Designing a minibinder against PurS

The starting design is a 72-residue minibinder that lies edge to edge with a strand of its target, the phosphoribosylformylglycinamidine synthase subunit PurS from the Terrabacteria group.

Target sequence: MIKVNVYVTLKKEILDTQGLVIKNAIPQIGFNNVENVRFGKFIQLEIEQRSKSEEDIKKEIEYLCDRLLSNPIIEDFKYEIL

Starting design: GEEEKMYEIIIYAKNYFLIVPFRTSKANLREAAFFIMELLKKLGFLDGVSEEELEEVYDSLEKQIEEYEKEQ

Backbone model:
Amino acid sequence: MIKVNVYVTLKKEILDTQGLVIKNAIPQIGFNNVENVRFGKFIQLEIEQRSKSEEDIKKEIEYLCDRLLSNPIIEDFKYEIL
Amino acid sequence: GEEEKMYEIIIYAKNYFLIVPFRTSKANLREAAFFIMELLKKLGFLDGVSEEELEEVYDSLEKQIEEYEKEQ
């Protein structure tokens, strides 16, 4: 089993409503030093390699990120193989 | 010096992460980062996180702070 961490965030141009809620809540408690909070999806995968090459595994992960785990019109992704 | 600058911490939880930019001096970085973490807990953003997962969140935060503290 190969473990993969995937990080999905909204593109900078898109309003991050979850981040905005958090940013607006912190000053109400009296802490004013926090700027633009960003919220992201954190997805952990386990993938069976079987007889696949390292390159084929990376292509499969990138396909999943691009087609299933994110919407590339409004989101960016990063991944890391553990 | 004691000049404030922008730092960024990333809080990794089970199903999400937060990127939290904030201003503080380098001398106050550790205190400010942990204060932010405690505020997030009080606001309920970590209510779905188990004790084991919470320990990982704090370990990740500690590593991020240590990296900033090593920069000169």
């Amino acid at each position: 089993m190969i473990k993969v961490n995937v990080y999905v965030t909204l593109k900078k141009e898109i309003l991050d409503t979850q981040g905005l809620v958090i940013k607006n809540a912190i000053p109400q408690i009296g802490f004013n030093n926090v700027e633009n909070v960003r919220f992201g999806k954190f997805i952990q995968l386990e993938i069976e390699q079987r007889s696949k090459s390292e390159e084929d595994i990376k292509k499969e992960i990138e396909y999943l990120c691009d087609r299933l785990l994110s919407n590339p019109i409004i989101e960016d992704f990063k991944y890391e193989i553990l | 010096g004691e000049e404030e600058k922008m730092y960024e911490i990333i809080i990794y939880a089970k199903n999400y992460f937060l990127i939290v930019p904030f201003r503080t001096s380098k001398a106050n970085l550790r205190e400010a980062a942990f204060f932010i973490m405690e505020l997030l807990k009080k606001l309920g953003f970590l209510d779905g996180v188990s004790e084991e997962e919470l320990e990982e969140v704090y370990d990740s935060l500690e590593k991020q702070i240590e990296e900033y503290e090593k920069e000169q």

The binder's second strand makes backbone hydrogen bonds along the target from N33 to G40. Its first helix rests against target A25, I26, I29 and F31, on a helix and the loop after it. All structures and outcomes here are computed, and none has been checked by experiment.

Each design is made from the working design, the best so far, and compared with it. Residues belong to the binder unless marked as the target's.

1. Problem: What does L18A do? Solution: Predicted affinity falls. L18, on the second strand, lies against target I22 and F39, and with alanine there the binder cannot be placed reliably. A methyl group is probably too short to reach this hydrophobic patch. The starting design remains the working design.

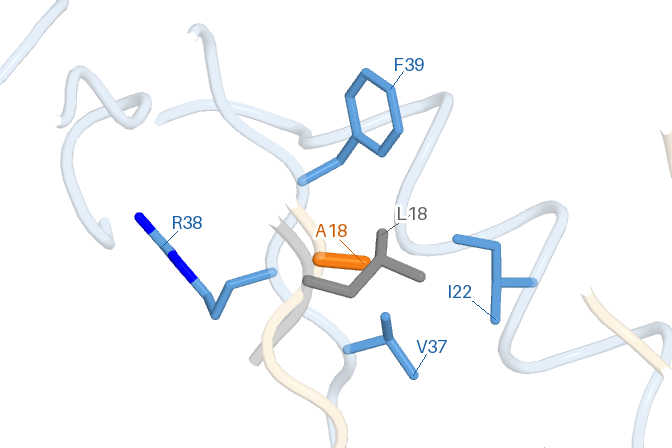
L18A beside target I22 and F39, with the old side chain gray, the new one orange and target residues blue. Only one of the repeated predictions is pictured each time, with dashes for its possible hydrogen bonds; the text counts only contacts that most of the models share.

2. Problem: How does N15G+L43I fare? Solution: It is far inferior by the score. Loop residue N15 makes a backbone hydrogen bond with target F42, and L43 on the first helix touches target A25. The new design has no dependable modelled position. Glycine may loosen the loop, or β-branched isoleucine may suit the helix poorly, but the effects cannot be separated.

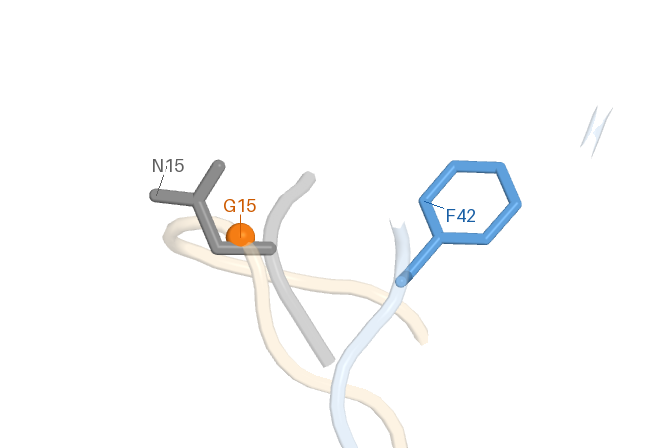
N15G next to target F42.

3. Problem: What follows from K14W+F17H? Solution: The pair is predicted to be severely damaging. Loop residue K14 only grazes target F42, whereas F17 on the second strand covers target Y7, T9 and G40 through F42. No convincing complex emerges afterward. The more polar histidine may suit that surface poorly, though the bulky tryptophan could also be responsible.

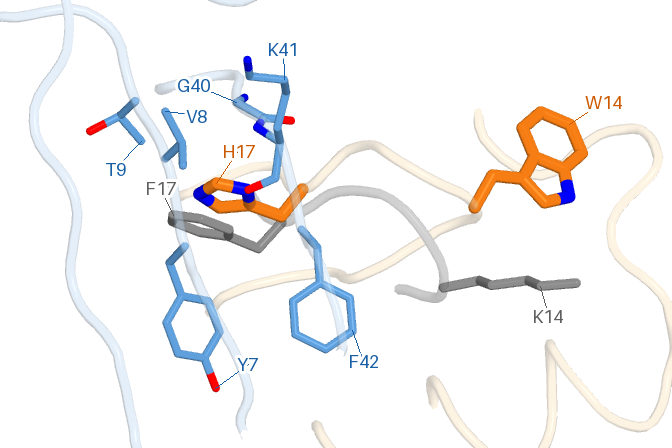
K14W+F17H among target Y7, T9, G40, K41 and F42.

4. Problem: What is the effect of F45Y? Solution: It is predicted to be tolerated, with little change. This loop position touches target I22 with either ring, so the added hydroxyl seems to contribute little. The working design keeps F45.

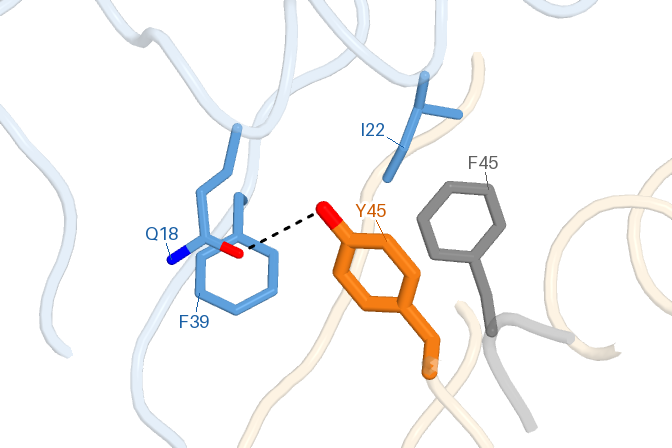
F45Y near target Q18, I22 and F39.

5. Problem: How does Y12A+F45M compare? Solution: It is superior by the score and becomes the working design. On the first strand, Y12 touches target Y7, while A12 meets target F42. M45 preserves the contact with target I22, and F17 now reaches target V8 too. Removing a bulky ring may let the strands settle, or flexible methionine may fit better; neither substitution can take sole credit.

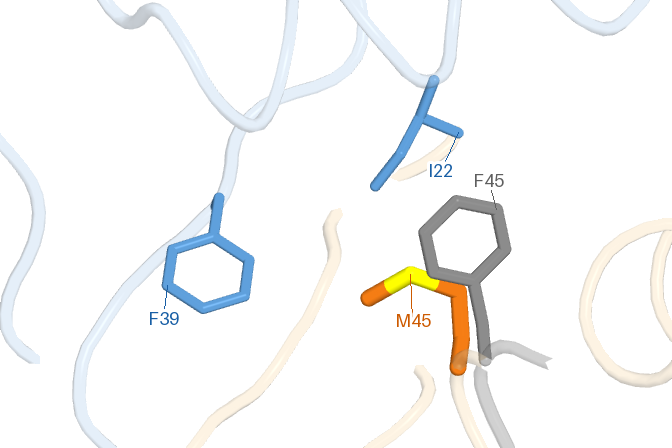
F45M beside target I22 and F39.

6. Problem: What happens with A12P+F17V? Solution: Predicted affinity stays about level, and the pair is not kept. P12 still touches target F42. V17 covers less than phenylalanine, retaining target Y7 and G40 and the backbone bond to the latter. E8 gains a salt bridge with target K78, I10 meets target Y7 and I19 meets target T9. However, N15 loses its bond to target F42 and L18 leaves target I22, so gains and losses may cancel.

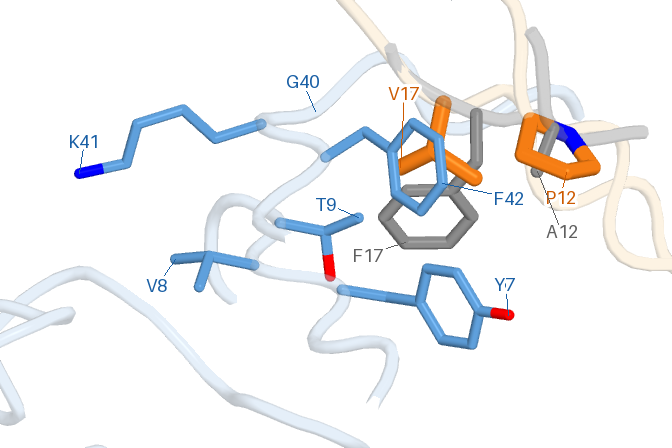
A12P+F17V with target Y7, T9, G40 and F42.

7. Problem: Where does N15L+L43V stand? Solution: Predicted affinity falls steeply. In the working design, N15 bonds to the backbone of target F42 and L43 touches target A25; after the substitutions, the binder's placement is uncertain. Asparagine readily adopts turn shapes that leucine disfavors, and valine is shorter than leucine and less suited to helices. Either could matter.

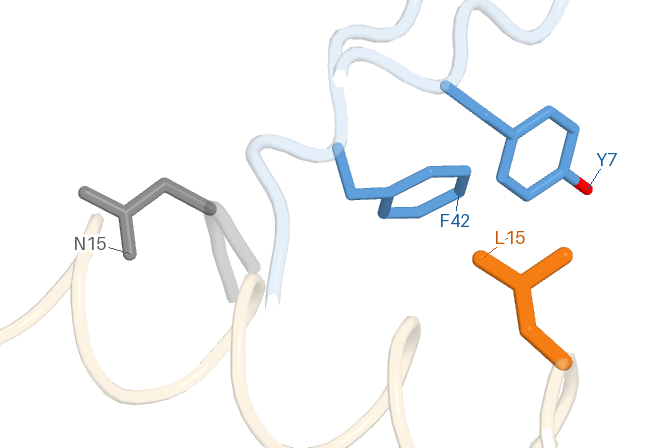
N15L laid onto the earlier design's pose, near target Y7 and F42.

8. Problem: What comes of F17L+L43Y? Solution: This design is far inferior by the score. F17 spreads across the target sheet around Y7 and F42, and L43 meets target A25, but the new design gives no trustworthy arrangement to compare. Tyrosine may crowd the target helix, or leucine may fit the sheet awkwardly.

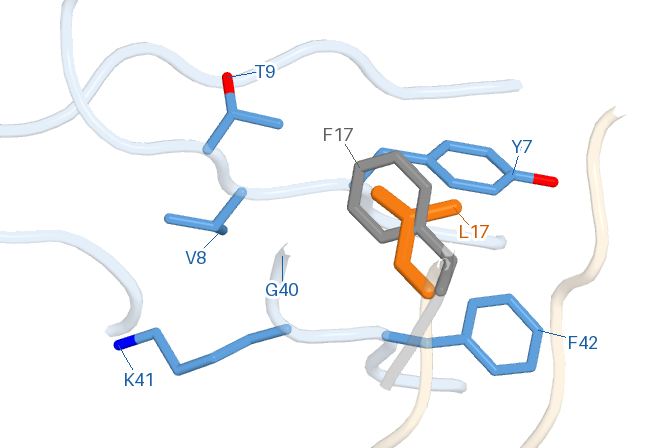
F17L overlaid on the earlier design's pose, with target Y7, T9, G40 and F42.

9. Problem: What does L18D do? Solution: It is predicted to be highly damaging. Leucine's contacts with target I22 and F39 give way to a complex that cannot be modelled with confidence. Aspartate is short and charged, and burying it against these nonpolar side chains is probably costly.

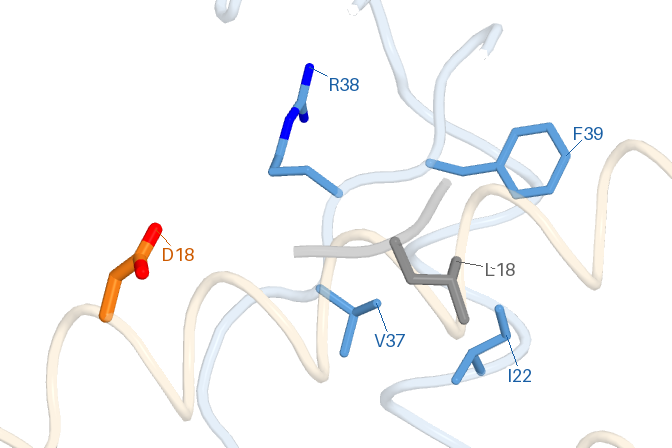
L18D superimposed on the earlier design's pose, beside target I22 and F39.

10. Problem: How does F17V fare alone? Solution: Predicted affinity rises, and V17 joins the working design. Valine keeps target Y7, G40 and K41 and the backbone bond, giving up target V8, T9 and F42. I10 and A12 now meet target Y7, and E8 pairs with target K78, although I19 stops packing against target R38. A compact side chain that favors strands may let the first strand approach. Comparison with design 6 suggests that proline at position 12 cancels this benefit.

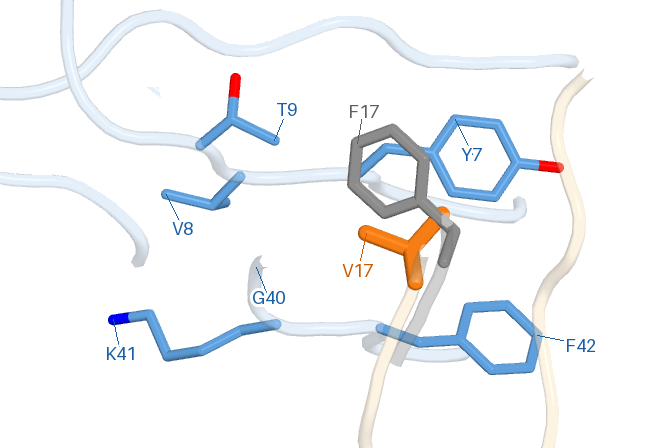
F17V among target Y7, G40, K41 and F42.

11. Problem: What is the effect of A32D? Solution: It is predicted to be advantageous and is carried forward. On the first helix, A32 hardly reaches target F31, whereas D32 rests against it. P21 also gains a backbone hydrogen bond with target N36. The longer side chain may improve the fit, but the contacts do not explain any role for its charge.

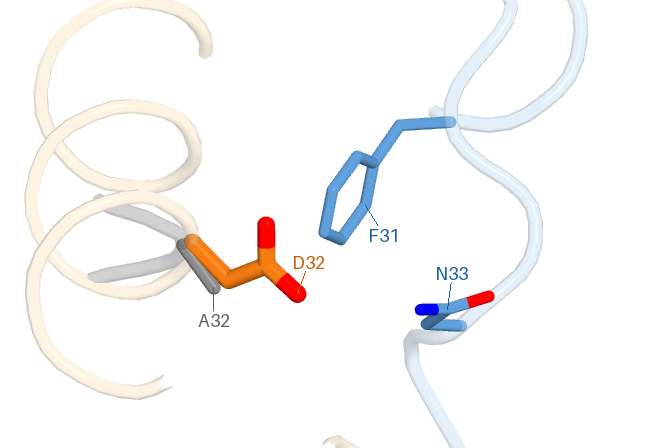
A32D near target F31 and N33.

12. Problem: How does E8Y+A13V compare? Solution: It is much inferior by the score. On the first strand, E8 forms salt bridges with target R38 and K78, while Y8 merely brushes the latter. Position 13 skims target F42 either way. L18 gains target I22 and I19 gains target K78, but P21 loses its packing with target E35 and its bond to target N36. Lost charge pairing may contribute, as may the extra bulk of V13.

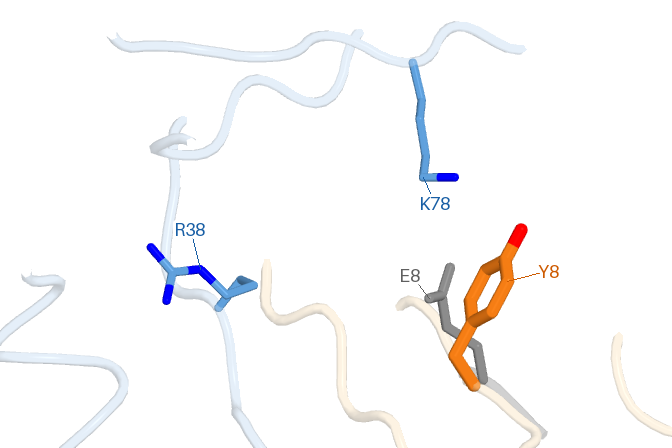
E8Y with target R38 and K78.

13. Problem: What happens with I36Q? Solution: Predicted affinity falls sharply. From the first helix, I36 touches target F31 and V34, and glutamine keeps only the former. The bond from P21 to target N36 also goes, as does the contact of L43 with target I29. A polar amide is probably a poor match for this hydrophobic patch.

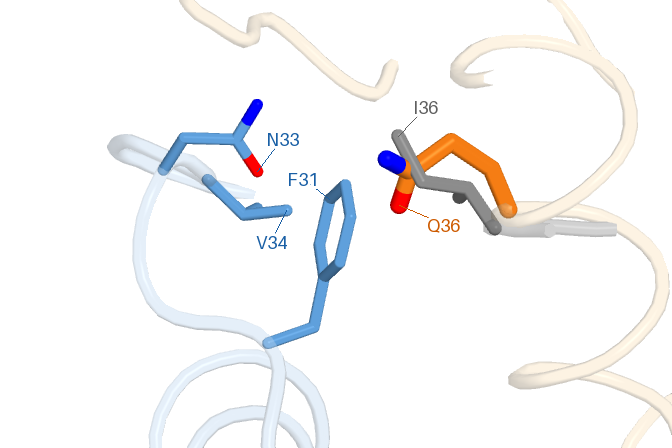
I36Q beside target F31, N33 and V34.

14. Problem: What follows from V20A? Solution: The substitution is predicted to be damaging. V20, on the second strand, sits against target V34 and V37, while alanine only skims target N36 and V37. Trimming the side chain likely leaves a gap beside the paired strands.

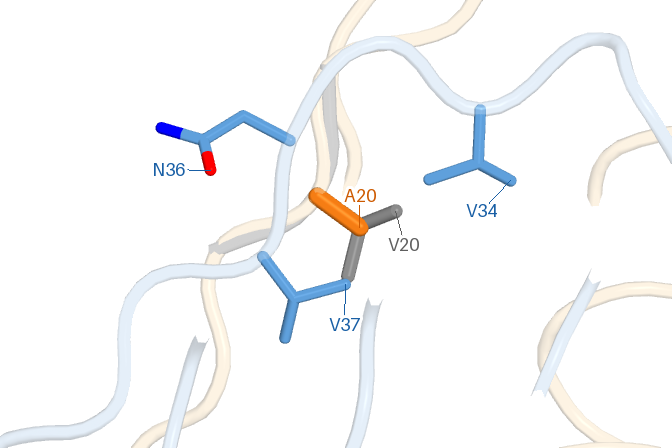
V20A near target V34, N36 and V37.

15. Problem: Where does P21Y+L39I stand? Solution: It is superior by the score, and both substitutions enter the working design. On the second strand, Y21 keeps the backbone bonds to target E35 and N36 but packs against only the latter. On the first helix, I39 adds target I26 to leucine's contacts with target I29 and F31. I19 gains target K78 and F22 gains target F31, while M45 leaves target F39. Tyrosine may suit a strand better than proline, and isoleucine may fit more snugly, but neither is tested alone.

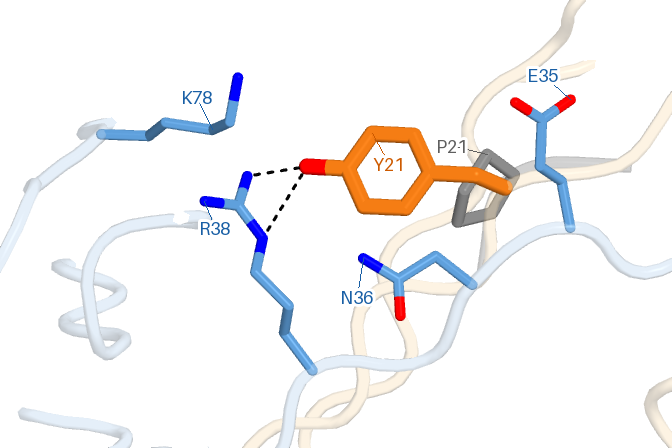
P21Y with target E35, N36, R38 and K78.

16. Problem: What does E8D do? Solution: Predicted affinity is essentially unchanged, and E8 stays. The shorter aspartate scarcely reaches target K78, so the salt bridge disappears, along with the contact between I19 and that lysine. This suggests that the bridge itself is dispensable, at least while the position stays acidic.

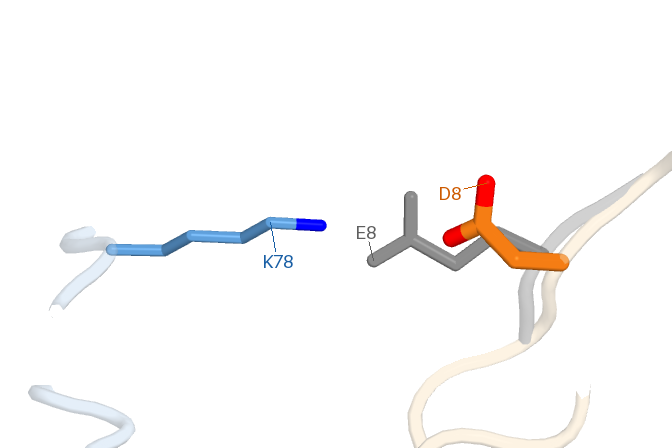
E8D next to target K78.

17. Problem: How does N15L+K63H fare? Solution: The pair is predicted to be very damaging. N15 bonds to the backbone of target F42, whereas K63, on the second helix, has no lasting target contact. With both changed, no reliable placement is found. N15L is the likelier cause, given its location and design 7, though it is not isolated.

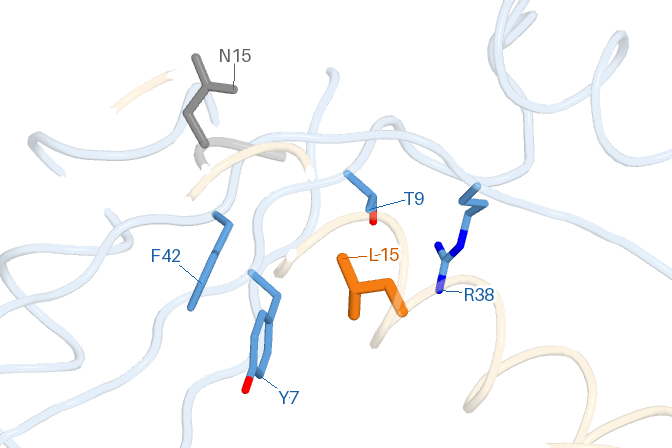
N15L laid onto the earlier design's pose, with target Y7, T9, R38 and F42.

18. Problem: What comes of L18E? Solution: Predicted affinity falls a long way. L18 lies against target F39, and glutamate leaves the binder's position unresolved. Its greater length than aspartate brings no rescue, which suggests that negative charge is unwelcome at this nonpolar site.

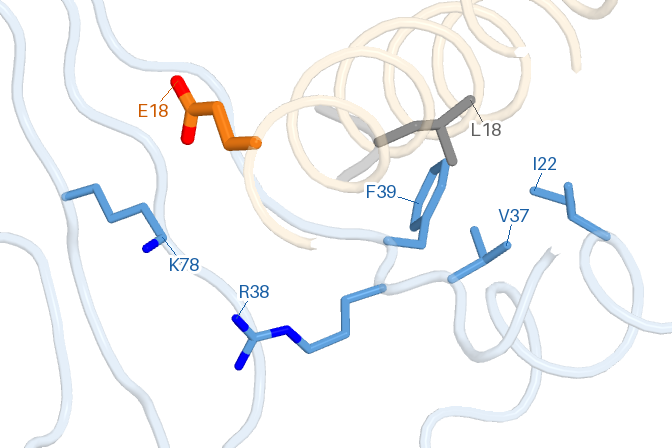
L18E overlaid on the earlier design's pose, near target I22, R38 and F39.

The best design overall is design 15, which carries Y12A+F17V+P21Y+A32D+L39I+F45M. It is far superior to the starting design by the score, and its interface is predicted with confidence.

Final sequence: GEEEKMYEIIIAAKNYVLIVYFRTSKANLREDAFFIMEILKKLGMLDGVSEEELEEVYDSLEKQIEEYEKEQ

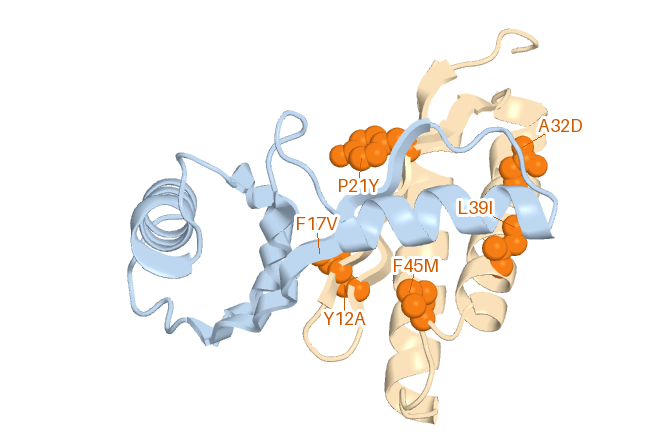
The whole final complex, with the target pale blue, the binder pale orange and side chains that differ from the start as orange spheres.

The predictions favor a binder that extends the target's sheet, with backbone hydrogen bonds from positions 15, 17, 19, 21 and 23 to the target stretch between N33 and F42. Beside this pairing they favor substantial hydrophobic side chains: leucine at 18 against target F39, valine at 20 against target V34 and V37, and isoleucine at 36 against target F31 and V34. Compact valine is preferred to phenylalanine at 17, and aspartate to alanine at 32. A12, Y21, I39 and M45 are supported only as members of pairs, while position 8 accepts either acidic residue.

The predictions disfavor alanine at 18 or 20 and, more strongly, negative charge at 18 or glutamine at 36. Proline at 12 appears less suitable than alanine. Every design that replaces N15 or L43 is far inferior by the score, as are K14W+F17H and E8Y+A13V. These all involve paired substitutions, so the cause is uncertain, but the cautious choice is to keep N15 and L43 and avoid those pairs.